Designing a nanobody against plant ATP23

The nanobody covers a largely helical surface of ATP23, a mitochondrial inner membrane protease from flowering plants. Small and nonpolar side chains lie among acidic ones along a helical stretch, and next to it are a histidine and an asparagine-bearing loop. All structures and outcomes here are computed, and none has been checked by experiment.

Target sequence: MNMQDEVDQVVIHELIHAYDDCRAANLDWANCAHHACSEIRAGHLSGDCHYKRELLRGFIKMRGHEQECIRRRVMKSLSANPYCTEAGAKDAMEAVWDVCYNDTKPFDRAP

Starting nanobody: QVQLQESGGGLVQPGGSLRLSCAASGTDVSLNVMGWYRQAPGKERELVASILDDGSTQYAESVEGRFTISRDNVKNTLYLQMNSLKPEDTAMYYCRDFDTDSWGQGTQVTVSS

Residues are numbered sequentially along each chain, not by an antibody scheme. At the start, the binder's CDR2 and framework L47 cover target A95, V96 and V99. In CDR3, binder R96 forms a salt bridge with target D91, and binder F98 lies against D91 and A95. Substitutions always refer to the binder, and each variant is compared with the parent sequence, the best design up to that point.

We begin in CDR2 with S50->D. The serine rests on target A95 and hydrogen bonds to its backbone. The result is a large predicted loss, and the model cannot place the variant with confidence. A likely reason is that aspartate brings charge and bulk to a close contact, and cannot donate a hydrogen bond as a hydroxyl can.

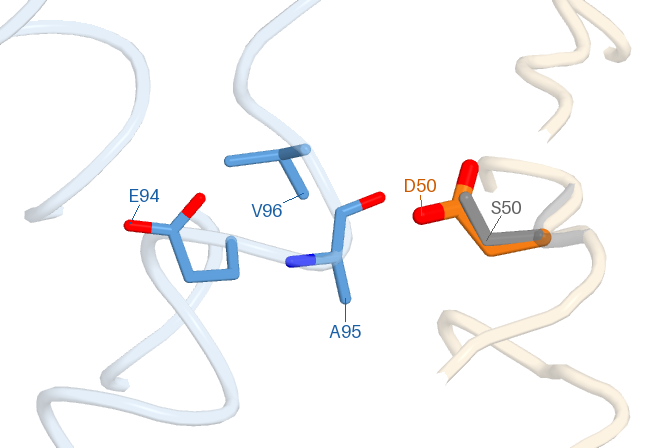
S50->D laid onto the parent's pose near target E94, A95 and V96, with the old side chain gray, the new one orange and target residues blue. These views use one predicted model apiece and draw its polar contacts as dashes; some don't hold up in repeat predictions, and the text doesn't count them.

S56->N + T57->N changes two neighbors, of which the serine lies against target V99 and the threonine only grazes it. Predicted affinity decreases sharply. No reliable pose emerges, so contacts cannot explain the loss or assign it to either asparagine.

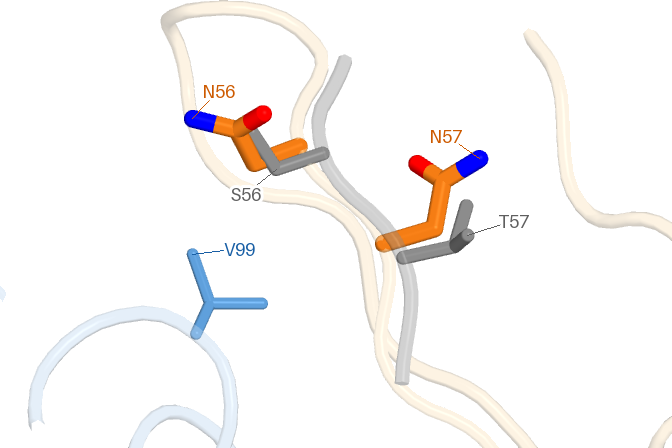
S56->N + T57->N beside target V99.

D53->L replaces a CDR2 aspartate that hydrogen bonds to target H34. The modelled interaction gets much stronger, and this variant becomes the parent sequence. Leucine packs against target N26 and H34, and CDR1 joins in: binder L31 meets N26 and makes a backbone hydrogen bond to H34, while binder N32 hydrogen bonds to target N31. Binder Q58 gives up its bond to the backbone of target W97. Histidine rings and amides offer flat faces to nonpolar groups, so leucine probably suits this spot without the cost of burying a charge.

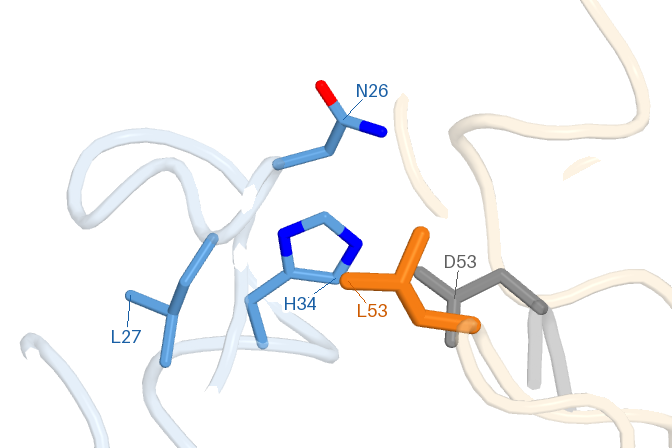
D53->L with target N26, L27 and H34.

L53->P + F98->Y alters that leucine, on target N26 and H34, together with the phenylalanine on target D91 and A95. By the model, this variant is far less likely to bind. Tyrosine keeps the old contacts and adds target A92, but proline hardly reaches H34, and the newly gained CDR1 contacts disappear. That pattern points toward the short, rigid proline, although the two effects are not separated.

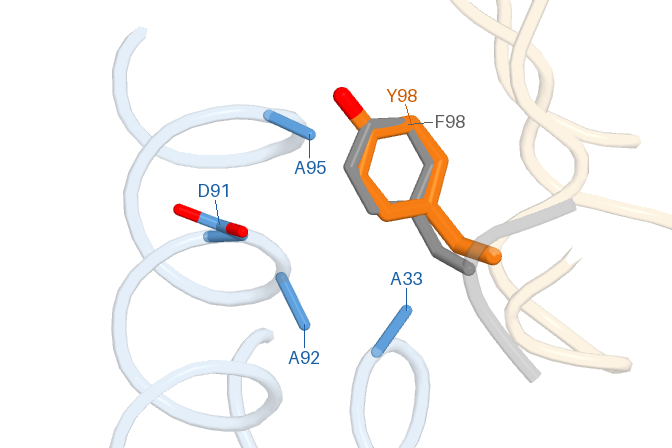
F98->Y with target A33, D91, A92 and A95.

In L31->F + L53->F, both leucines that touch target N26 and H34 become aromatic. This is predicted to impair binding. Binder F31 stays on N26 but loses the backbone bond to H34, while binder F53 leaves N26 and touches target L27, H34 and C37. The bond from binder N32 to target N31 also goes. Together, the rings may be too bulky for CDR1 to sit closely.

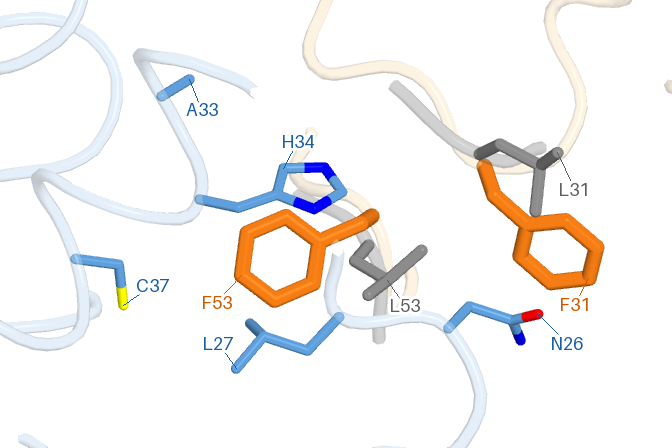
L31->F + L53->F among target N26, L27, A33, H34 and C37.

L53->I changes only the shape of the side chain lying on target N26 and H34. Predicted affinity decreases. Isoleucine retains N26 but not H34, and binder N32 loses its hydrogen bond. Since the two residues are isomers, hydrophobicity is evidently not enough, and branching next to the backbone probably fits less well.

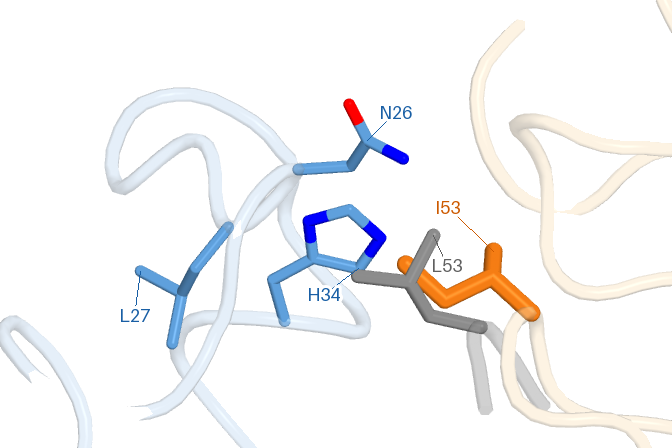
L53->I near target N26, L27 and H34.

L31->N + L52->V involves the CDR1 leucine at target N26 and H34 and a CDR2 leucine on target V96 and V99. The modelled interaction gets weaker. Valine touches the same partners, and the new asparagine hydrogen bonds to N26, but the backbone bond to H34 and the bond from binder N32 are lost. The new polar contact apparently does not repay these losses, though the smaller valine may also contribute.

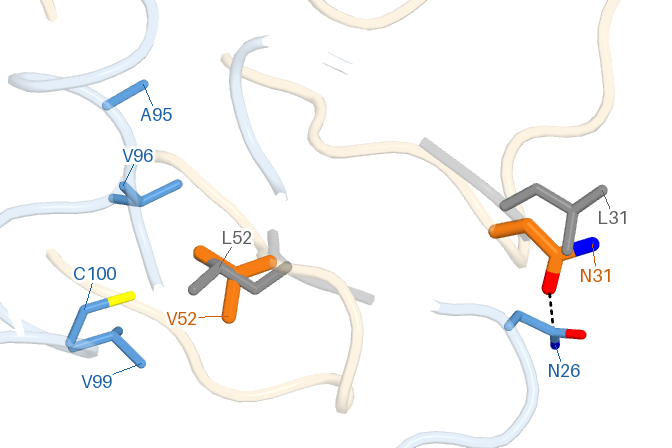
L31->N + L52->V with target N26, A95, V96 and V99.

V33->L lengthens a CDR1 side chain that sits on target A33 and V96. The variant is less likely to bind, by the model. Leucine adds target A95, and binder Q58 regains its bond to target W97, yet binder L31 and N32 lose their contacts with target N26, H34 and N31. The extra length plausibly props the rest of CDR1 away from the surface.

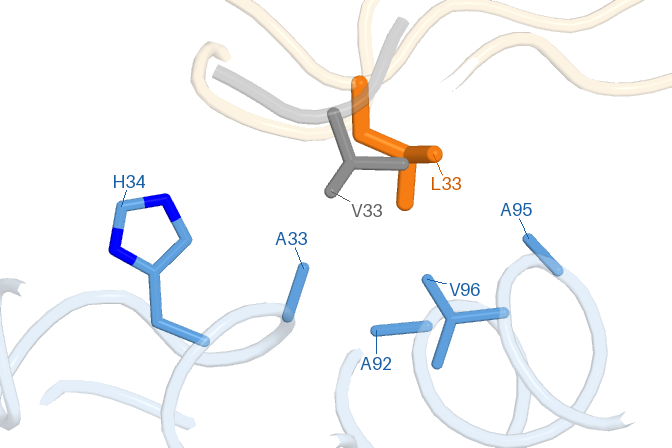
V33->L with target A33, H34, A92, A95 and V96.

S50->I returns to the serine that touches target A95 and bonds to its backbone. Predicted affinity decreases steeply, and the model finds no convincing placement. With both a charged and a nonpolar replacement faring badly, the position seems to need serine's small size, its hydroxyl, or both.

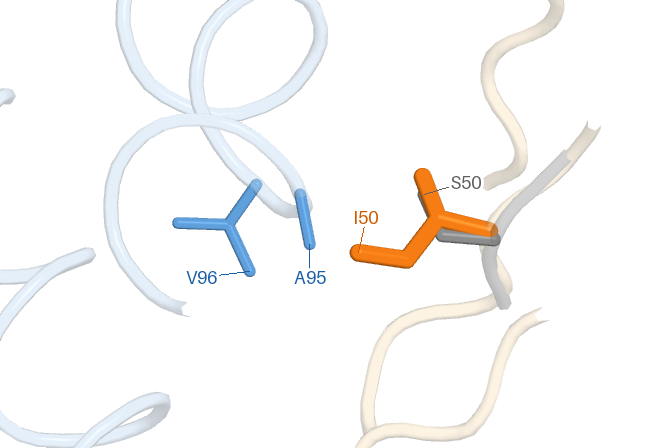
S50->I laid onto the parent's pose beside target A95 and V96.

L31->T + D99->R pairs the leucine at target N26 and H34 with a CDR3 aspartate that touches and hydrogen bonds to target N31. This brings a predicted gain, and both substitutions join L53 in the parent sequence. Threonine preserves the N26 contact and the backbone bond to H34. Arginine rests on target N31 without a hydrogen bond, and binder L53 now also reaches target L27. The compact threonine may let the loops settle closer, and a positive charge may suit this acid-rich surface, but neither substitution is tested alone.

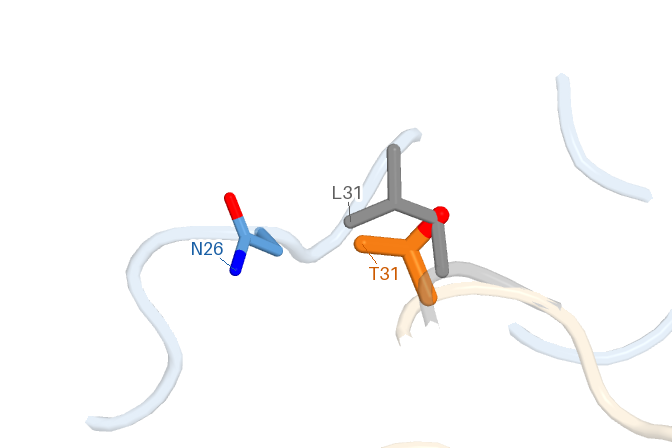
L31->T beside target N26.

T31->D + Q58->R replaces that threonine, at target N26 and H34, and a well-connected CDR2 glutamine. Binder Q58 hydrogen bonds to the backbones of target E94, A95, D98 and V99 and packs against V96, D98 and V99. The predicted loss is large, with no trustworthy pose. Glutamine's amide both donates and accepts hydrogen bonds, whereas the longer arginine side chain only donates, so it may not fit this network. The aspartate could be equally responsible.

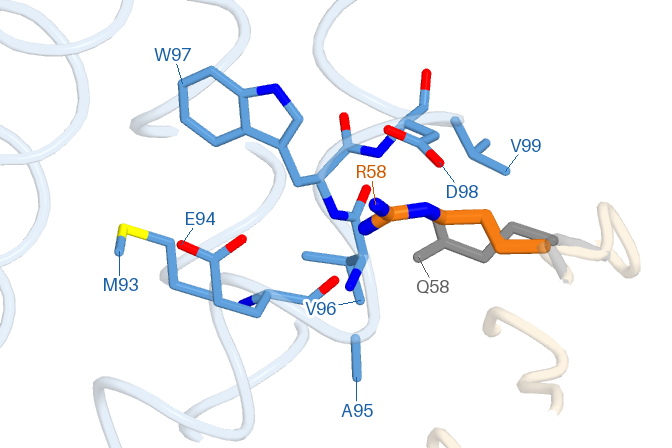
Q58->R laid onto the parent's pose along target M93 to V99.

T57->V + D101->Y concerns two peripheral residues: the threonine brushes target V99, and the aspartate brushes target T85 and G88. The modelled interaction gets much weaker, and the placement becomes uncertain. Such slight original contacts do not explain this; an effect on the binder's own loop shapes is one possibility.

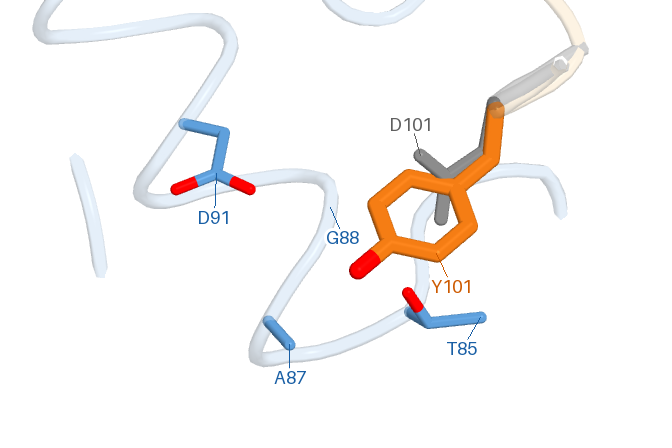
D101->Y laid onto the parent's pose near target T85, A87, G88 and D91.

T31->N + L53->I changes the threonine at target N26 and H34 and the leucine spanning target N26, L27 and H34. The pair is predicted to impair binding severely. The asparagine only skims target N26, N31 and H34, without the backbone bond, and isoleucine keeps H34 alone. Both positions seem to loosen their hold on the same patch, consistent with the earlier variants carrying these residues.

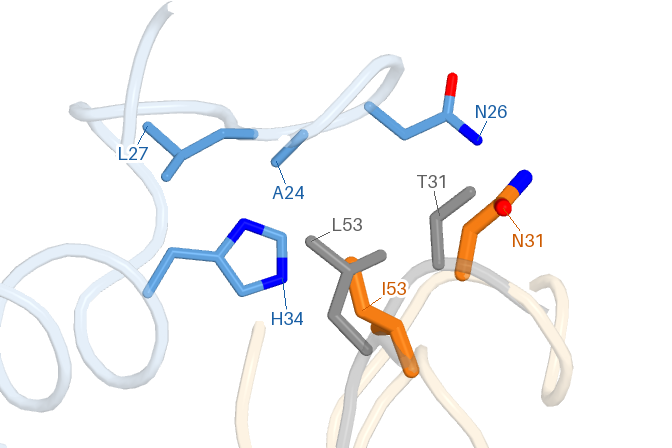
T31->N + L53->I with target A24, N26, L27 and H34.

F98->Y + D101->R acts on CDR3, where the phenylalanine now lies on target D91, A92 and A95 and the aspartate is barely in reach of target T85 and G88. By the model, binding is far less likely, and no dependable pose is found. Each position has now changed in two variants with large predicted losses, but always alongside another substitution, so the cause remains open.

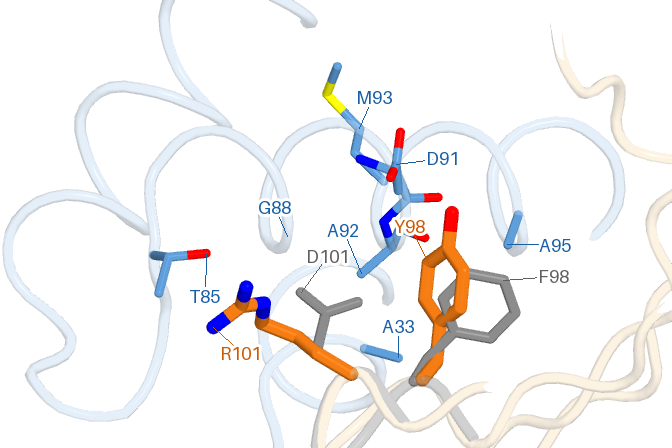
F98->Y + D101->R laid onto the parent's pose near target T85, G88, D91, A92 and A95.

L53->I + R99->G replaces the leucine on target N26, L27 and H34 and the arginine on target N31. A large predicted loss follows. Isoleucine again holds only H34, and glycine scarcely meets target N31. Isoleucine alone caused a smaller loss in the previous parent, which suggests, without proving, that the side chain at binder position 99 also matters.

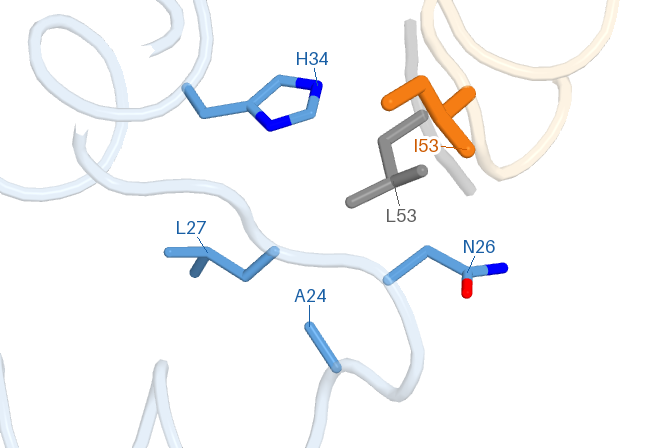
L53->I with target A24, N26, L27 and H34.

N32->F replaces the CDR1 asparagine that hydrogen bonds to target N31. Predicted affinity decreases greatly, and the model cannot settle on a pose. Phenylalanine cannot make that side-chain bond and probably crowds the site.

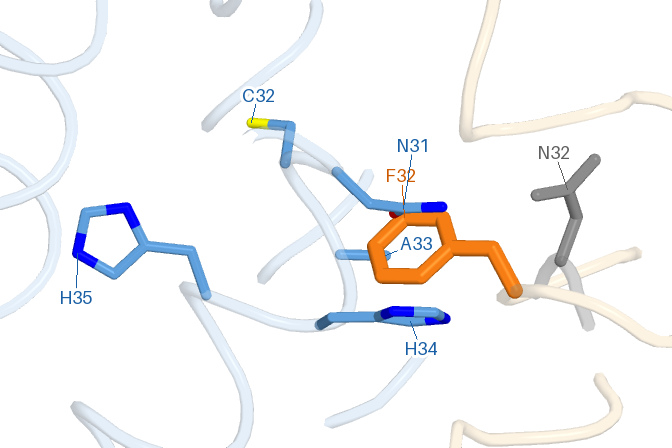
N32->F laid onto the parent's pose beside target N31 to H35.

The best design overall carries L31->T + D53->L + D99->R. It has a confidently modelled interface and is much more likely to bind than the starting nanobody, by the model.

Final nanobody: QVQLQESGGGLVQPGGSLRLSCAASGTDVSTNVMGWYRQAPGKERELVASILLDGSTQYAESVEGRFTISRDNVKNTLYLQMNSLKPEDTAMYYCRDFRTDSWGQGTQVTVSS

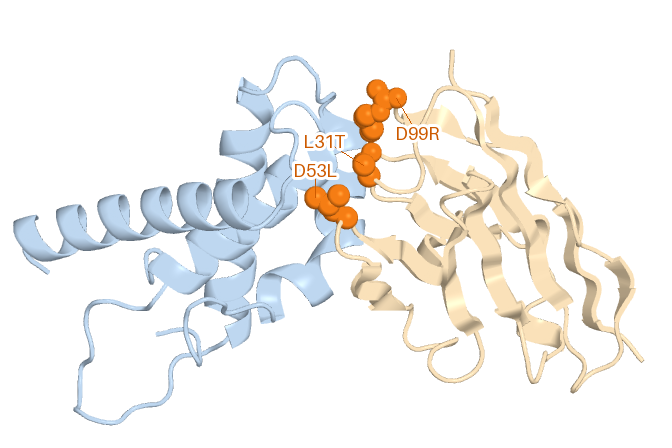
The whole final complex, with the target pale blue, the binder pale orange and the side chains that differ from the start as orange spheres.

The predictions favor a binder that holds two neighboring patches together. At target N26, L27, N31 and H34, they favor leucine at binder position 53, asparagine at 32 for its hydrogen bond, and a residue at 31 that preserves the backbone bond to H34. Threonine does so in the best design, paired with arginine at 99. Between the patches, a compact valine at binder position 33 suits target A33 and V96.

Along target D91 to V99, the predictions favor the small hydroxyl of binder S50 against the A95 backbone. The best design also retains the amide of binder Q58 for backbone hydrogen bonds, nonpolar packing from L47, L52 and F98, and the salt bridge from R96, though none of these is tested alone. The models argue against aspartate or isoleucine at binder position 50, isoleucine or aspartate at 53, and extra bulk at 32 or 33. They also counsel caution at the lightly touching positions 57 and 101, and against adding a local contact at the price of the hydrogen bonds made by CDR1.